# Side-chain changes in a nanobody against a DsrE family protein

The target was a DsrE family protein from Hahella, and the sequence used may be just one domain of it.

Target sequence: MDTKEIWLIYHKASLNPNTPMNMDGSTYAVGIIAAPGKDLQDALVRFHELLKSNHMELLDLWKCIKHNANDYGLANEDPNEIERAIHKAQEHGKAFYACGLSSEVLAAQGIK

Starting nanobody: QVQLQESGGGLVQAGSSLRLACAATGSTDSISGMGWYRQAPGKQRGMVAIIKRSGSTYYADSVKGRFTISRDNAKNTVYLQMNSLKPEDTATYYCHAQTDDDVEPGPAMFHYWGQGTQVTVSS

Predicted starting complex, target first:
């Protein structure tokens, strides 16, 4: 029972001046977190722990899926990044960001 | 922390080439992607080229076929080869780096920007 299901959590979260992740003056980030859990509710506990420890607040959550190698929806996702985060989450039993774009980067890429 | 230093900008005539370099220092093992963005006066910063850890590259339509991004992993440096330069390419060019979270818990997706290097293309 050491191998947990991994949940991919698509979300938007706040960035403010005291958020460690905020190195570029952004106000939010959009991303995917890989979180281990026996079910979605369990995975969301670890998801919220990661946001809290980084002084981030959840602004929107629109997709939570159980790990499936071919089910990555964001156009500029790198499957290698997703797989790396899943492996870390399985190995360490905690949530890891798979990918994320700060609001400054989103604007510069023309992504809404 | 990651620090980025751009170099290679300058003033050139239309049709010329330039090669920009961006050296990354600090916690570089966590870099998951690097790229170049540009901002002309009165314009918003826009993507030029991105190279991911996997080697995948992405280009803005306006530079495709003229610009090439490449990476030297040993030096933690990315390059932007800019050929057939046009006056419309005049801008401050910024290096960007994204990091992922490694083994230790913490923020996963930091975004870092360099200070910029000026490219000016005269007619």
């Amino acid at each position: 029972m050491d191998t947990k299901e991994i949940w991919l959590i698509y979300h938007k979260a706040s960035l403010n001046p005291n958020t460690p992740m905020n190195m570029d003056g952004s106000t939010y980030a959009v991303g995917i977190i890989a979180a281990p859990g026996k079910d979605l509710q369990d995975a969301l506990v670890r998801f919220h722990e990661l946001l809290k420890s980084n002084h981030m607040e959840l602004l929107d959550l629109w997709k939570c899926i159980k790990h499936n190698a071919n089910d990555y929806g964001l156009a500029n996702e790198d499957p290698n990044e997703i797989e790396r985060a899943i492996h870390k989450a399985q190995e360490h039993g905690k949530a890891f960001y798979a990918c994320g774009l700060s609001s400054e980067v989103l604007a510069a890429q023309g992504i809404k | 922390q990651v620090q980025l230093q751009e170099s290679g900008g300058g003033l050139v005539q239309a049709g010329s080439s330039l090669r920009l370099a961006c050296a990354a220092t600090g916690s570089t093992d966590s870099i998951s992607g690097m790229g170049w963005y540009r901002q002309a006066p009165g314009k918003q910063r826009g993507m030029v080229a991105i190279i991911k850890r996997s080697g995948s590259t992405y280009y803005a339509d306006s530079v495709k076929g003229r610009f090439t991004i490449s990476r030297d992993n040993a030096k933690n440096t990315v390059y932007l080869q800019m050929n057939s330069l046009k006056p419309e390419d005049t801008a401050t060019y910024y290096c960007h780096a994204q990091t992922d979270d490694d083994v230790e818990p913490g923020p996963a997706m930091f975004h870092y920007w360099g200070q910029g290097t000026q490219v000016t293309v005269s007619s």

Both chains are numbered sequentially, without an antibody numbering scheme. All structures and outcomes here were predicted by computer, and none was tested experimentally.

The site included a target loop bearing P20, M21 and M23, a strand region from F96 to S102, and helices carrying charged E81, R84 and K88. The nanobody's CDR3 loop made most of the starting contacts, helped by CDR2 and the framework. Each variant was made from, and compared with, the best design so far, called the parent sequence. Changes always refer to the binder.

## 1. P107->V/M109->W/H111->D

In CDR3, P107 lay against target P20, M21 and N54, and M109 against target M21, Y97, C99 and G100. H111 hydrogen-bonded to the backbone of target G100 and S102.

The modelled interface deteriorated sharply, leaving no reliable pose. Tryptophan may have been too bulky, or aspartate a poor substitute for the histidine ring, but their effects could not be separated.

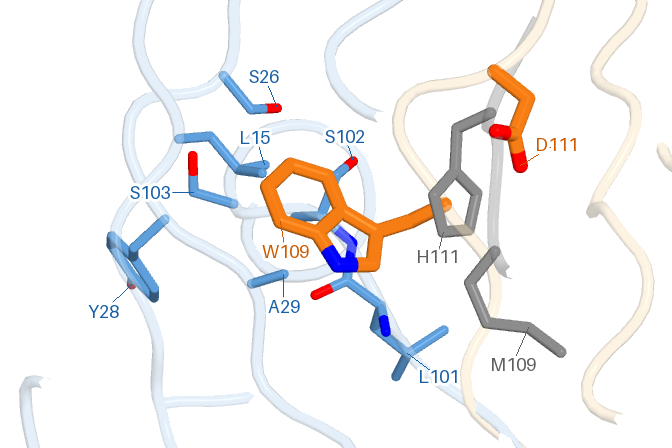
M109->W/H111->D overlaid on the parent's pose near target A29, L101 and S102, with old side chains gray, new ones orange and target residues blue. Only one of the repeated predictions is pictured each time, with dashes for its possible hydrogen bonds; the text goes by what most predictions agree on, which may be fewer bonds.

## 2. P107->V/F110->T/H111->N

Here P107 and H111 changed alongside F110, whose ring rested on target P20, M21 and M23.

Again the modelled interface deteriorated greatly, and the binder could not be placed with confidence. Losing two aromatic rings plausibly removed too much packing surface.

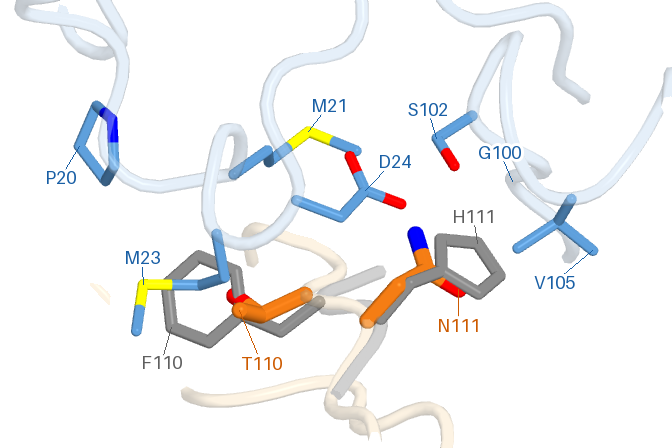
H111->N/F110->T with target P20, M21, M23, G100 and S102.

## 3. Q98->N/D101->V/A108->I

Within CDR3, Q98 grazed target E81, G100 and L101. D101 touched target F96 and made a backbone hydrogen bond to target K88, while A108 sat against target Y97.

The modelled interface deteriorated. N98 only brushed target E81, V101 had no consistent partner, and I108 lay on target P20, M21 and N54. Binder P107 moved from target M21 to F96, suggesting that the loop had shifted into a poorer fit.

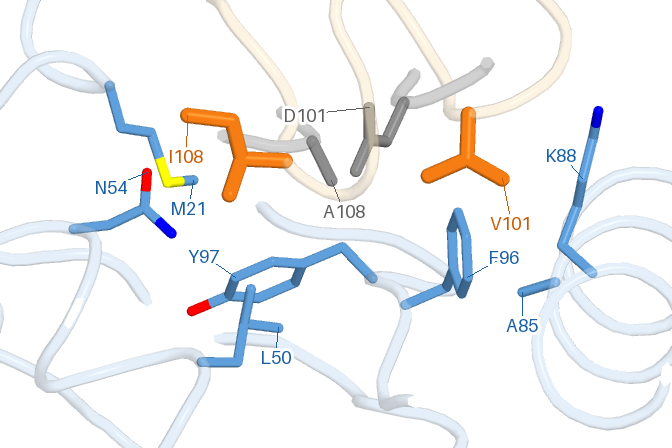
A108->I/D101->V with target M21, N54, K88, F96 and Y97.

## 4. P105->D/P107->A/M109->A

CDR3 residue P105 had no lasting target contact, whereas P107 and M109 shared target M21.

A large deterioration of the modelled interface followed, with no dependable pose. Removing two prolines may have loosened the loop, and alanine offered little of methionine's hydrophobic reach.

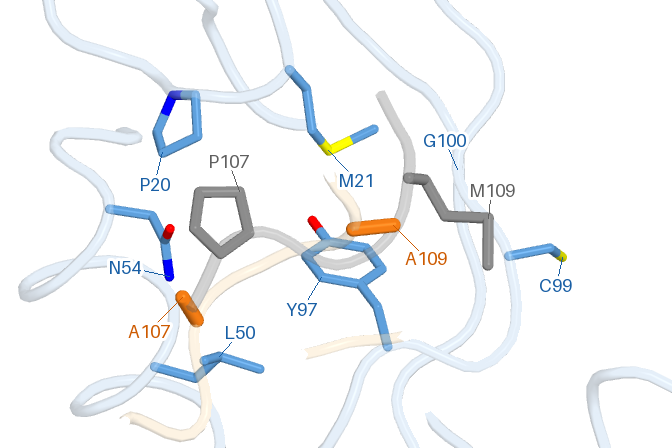
M109->A/P107->A with target P20, M21, N54 and Y97.

## 5. H111->K

Besides its hydrogen bonds, binder H111 packed against target L101, S102 and V105.

This single change made the modelled interface deteriorate severely, and the pose became uncertain. Like aspartate and asparagine, lysine probably could not reproduce histidine's combination of a flat packing surface and precisely placed hydrogen-bonding atoms.

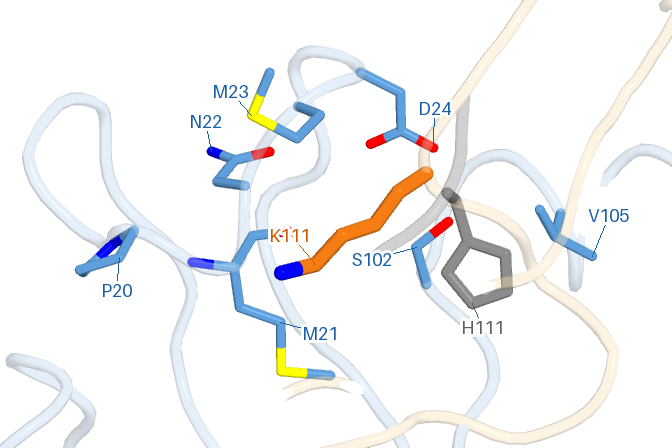
H111->K overlaid on the parent's pose near target M23, D24, S102 and V105.

## 6. R53->E/V103->N/M109->A

R53 in CDR2 lay against the similarly charged target R84. In CDR3, V103 skimmed target H92 and F96, and M109 bridged target M21 and the strand region.

The modelled interface deteriorated heavily, yielding no trustworthy pose. Any benefit from reversing the charge beside target R84 may have been outweighed by shortening M109.

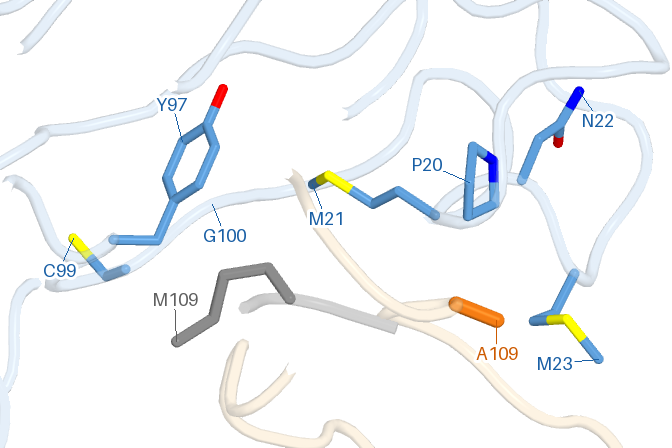
M109->A overlaid on the parent's pose near target M21, Y97, C99 and G100.

## 7. Y112->W

Y112, at the end of CDR3, leaned on target M23.

Although the residue stayed aromatic, the modelled interface deteriorated sharply and no convincing pose emerged. The larger ring may not have fitted, but the original contact alone did not explain so large an effect.

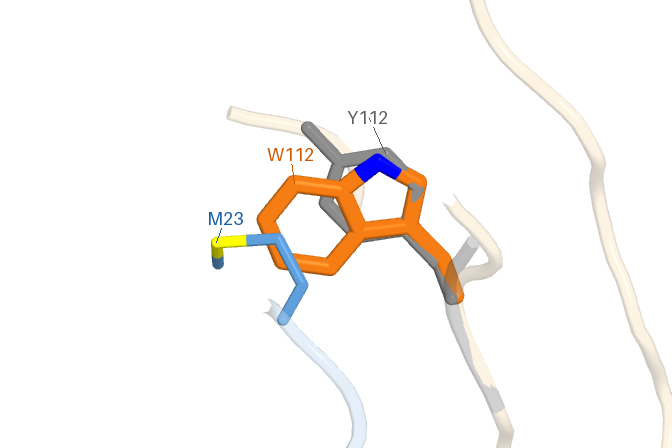
Y112->W overlaid on the parent's pose beside target M23.

## 8. D101->Q/G106->T/F110->E

In CDR3, D101 met target K88 and F96, G106 lightly touched target N54, and F110 covered target P20, M21 and M23.

The modelled interface deteriorated markedly, and the binder's position was unresolved. Glutamate probably suited that nonpolar patch poorly, and threonine may have restricted a bend that glycine allowed.

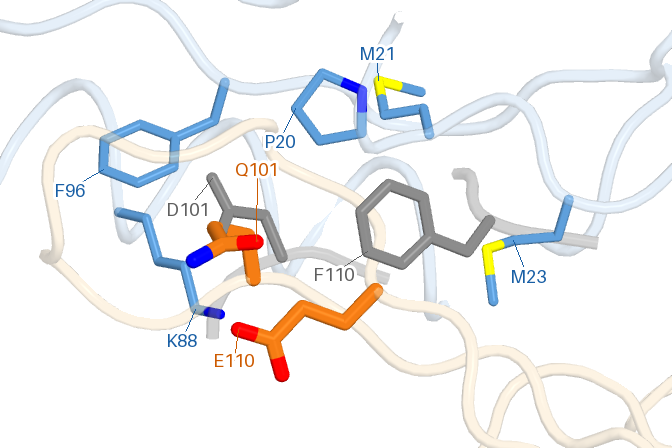
D101->Q/F110->E with target P20, M21, M23, K88 and F96.

## 9. S32->P

S32 in CDR1 made only glancing contact with target E81.

The result was a severe deterioration of the modelled interface, without a credible pose. Proline restricts the backbone and lacks an amide hydrogen, so the cause may have lain in the binder's own shape.

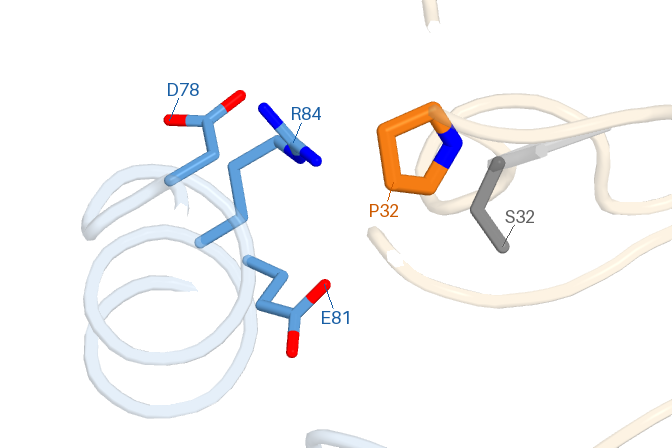
S32->P with target D78, E81 and R84.

## 10. R53->K/S54->Y/F110->L

In CDR2, R53 touched target R84 and S54 hydrogen-bonded to target D78. In CDR3, F110 lay across target P20, M21 and M23.

The modelled interface deteriorated. K53 found no stable partner, Y54 lay against target R84 rather than bonding to D78, and L110 kept only the target methionines. Binder D101 also lost its bond to target K88. These losses may have added up, though none was tested alone.

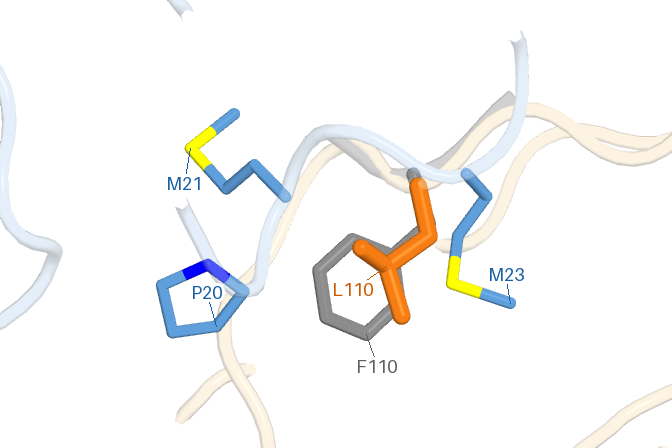
F110->L with target P20, M21 and M23.

## 11. H96->L/V103->F/A108->M

These CDR3 residues touched different regions: H96 rested on target V105, V103 brushed target H92 and F96, and A108 met target Y97.

The modelled interface deteriorated greatly, with no well-defined pose. Larger hydrophobic side chains may have crowded the loop, but the responsible change remained unknown.

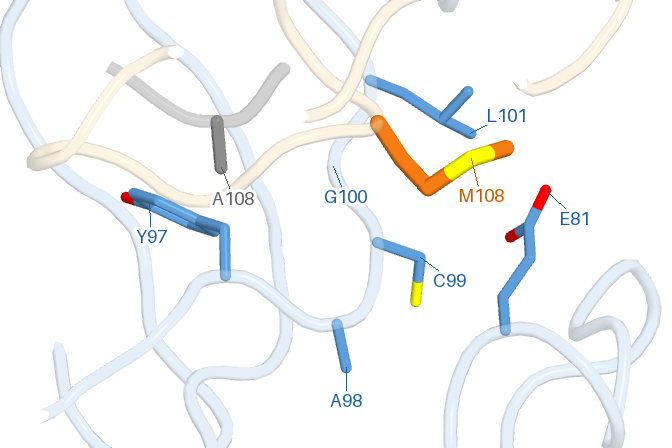
A108->M overlaid on the parent's pose near target Y97, A98 and C99.

## 12. D100->M

D100 in CDR3 formed a salt bridge with target R84.

The modelled interface improved, and this variant became the parent sequence. M100 packed along target Y97, A98 and C99. Binder R53 gained a salt bridge to target E81, and binder Q98 a hydrogen bond to the target G100 backbone. Meanwhile, binder P107 traded target M21 for F96, and binder D101 and A108 lost their respective contacts with target K88 and Y97.

Covering the strand with an uncharged side chain was apparently worth more than the old salt bridge, perhaps because exposed ion pairs compete with water.

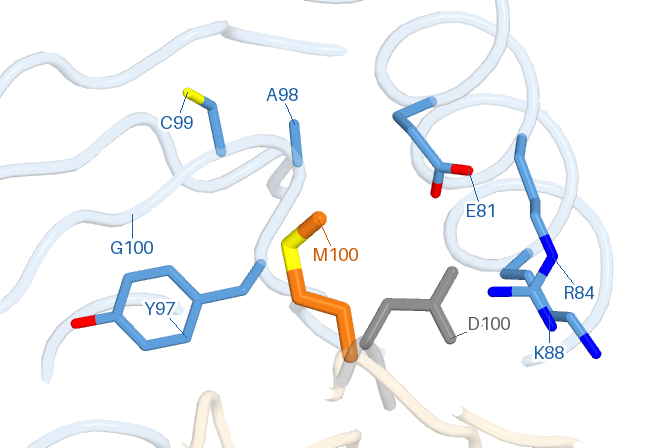
D100->M with target R84, Y97, A98 and C99.

## 13. S32->I/A108->N/F110->W

In the new parent sequence, S32 rested against target E81, A108 grazed target M21 and N54, and F110 still covered target P20, M21 and M23.

The modelled interface was essentially unchanged, so the parent sequence was kept. I32 and W110 retained the same partners, while N108 only skimmed target F96 and Y97. The extra bulk seemed to be tolerated without adding useful contact.

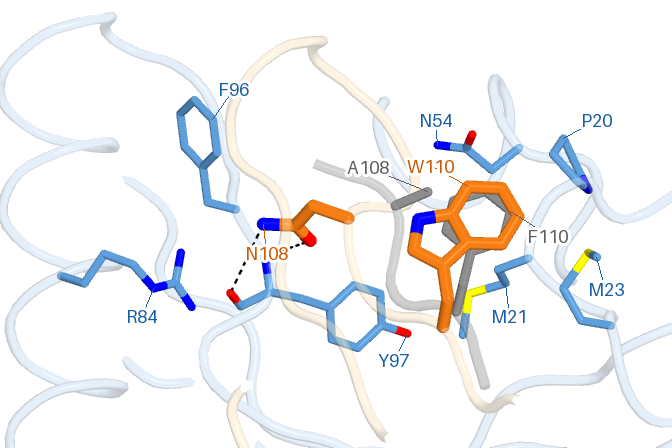
F110->W/A108->N with target P20, M21, M23, F96 and Y97.

## 14. Y58->F/M109->F/F110->R

Y58 in CDR2 had no persistent target contact. In CDR3, M109 touched target M21, Y97 and G100, and F110 lay on the target's P20, M21 and M23.

The modelled interface improved, and all three changes were carried forward. F58 still had no regular partner. F109 kept methionine's contacts and also reached target A29, while R110 rested on target M21 and M23, presumably using its long hydrocarbon stem. Phenylalanine may have filled a space too large for alanine and too tight for tryptophan, although no variant isolated it.

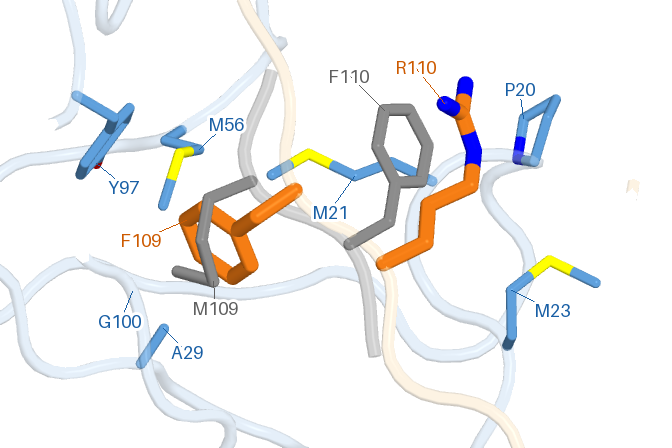
M109->F/F110->R with target M21, M23, A29 and Y97.

## 15. S56->Y/D102->M/F109->S

S56 in CDR2 lacked a consistent partner. In CDR3, D102 formed salt bridges with target R84 and K88, and F109 sat among target M21, A29, Y97 and G100.

The modelled interface deteriorated sharply. Y56 reached target P79, but M102 lost the salt bridges and S109 merely brushed target M21 and G100. Framework W113 also let go of target D24. The new contact probably could not offset losing both hydrophobic packing and charge pairing.

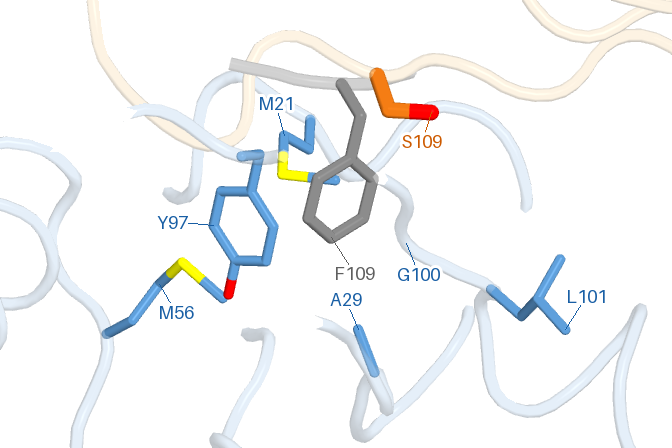
F109->S with target M21, A29, Y97 and G100.

## 16. S54->G/M100->Y/P107->K

In the parent sequence, CDR2 residue S54 touched target N80. In CDR3, M100 lay on target Y97, while P107 met target L50 and made a backbone hydrogen bond to target N54.

The modelled interface improved, and these changes were retained. Y100 packed against target E81, R84, Y97 and C99 and hydrogen-bonded to the target G100 backbone. K107 kept the bond to target N54 and lay on target P20, while G54 only grazed target D78 and N80. Binder S32, R45 and D102 gained packing with target E81, A108 and F96, respectively, and binder R53 no longer sat near the like charge of target R84. Tyrosine's ring and hydroxyl plausibly suited this mixed surface, but the credit belonged to the combination.

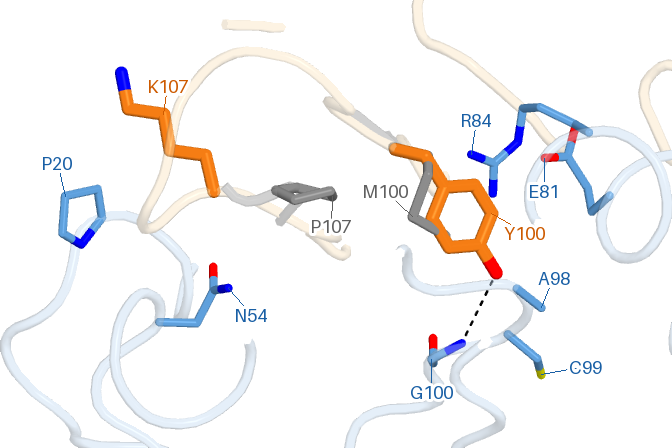
M100->Y/P107->K with target P20, N54, E81, R84 and G100.

## What the predictions favor

Variant 16 was the best design overall, with a confidently modelled interface that was greatly improved over the start. It carried S54->G/Y58->F/M100's eventual tyrosine, reached by D100->M and then M100->Y, together with P107->K/M109->F/F110->R.

Final nanobody: QVQLQESGGGLVQAGSSLRLACAATGSTDSISGMGWYRQAPGKQRGMVAIIKRGGSTFYADSVKGRFTISRDNAKNTVYLQMNSLKPEDTATYYCHAQTYDDVEPGKAFRHYWGQGTQVTVSS

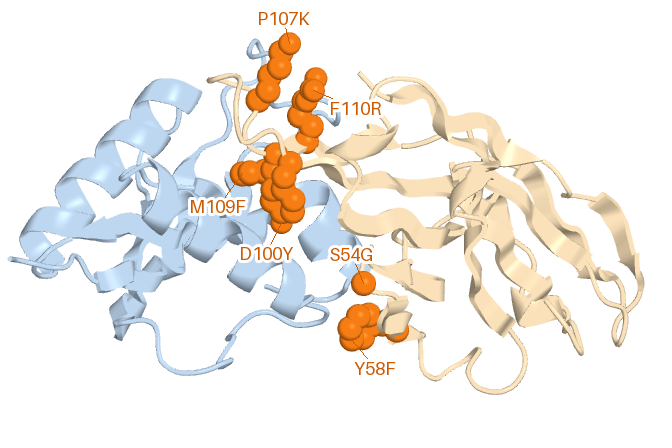
The final complex, with the target pale blue, the binder pale orange and side chains that differ from the start as orange spheres.

The predictions favored an interface carried by CDR3. Binder position 100 suited a large uncharged side chain along the target strand, with tyrosine adding a hydrogen bond. Position 109 suited methionine or phenylalanine between target M21 and Y97, and position 110 an aromatic ring or long arginine over target M21 and M23. Histidine was preferred at 111 and tyrosine at 112.

Around this core, binder R53 and D102 complemented target E81 and R84, and the backbone at binder positions 106 to 108 hydrogen-bonded to target N54. Framework Y37, M47 and W113 held target Q109, A108 and D24, respectively.

The clearest changes to avoid, each tested alone, were S32->P, H111->K and Y112->W. Evidence from combined changes also argued against small residues or tryptophan at binder position 109, short polar or acidic residues at 110, bulky hydrophobic residues at 108, and removing the negative charge at 102.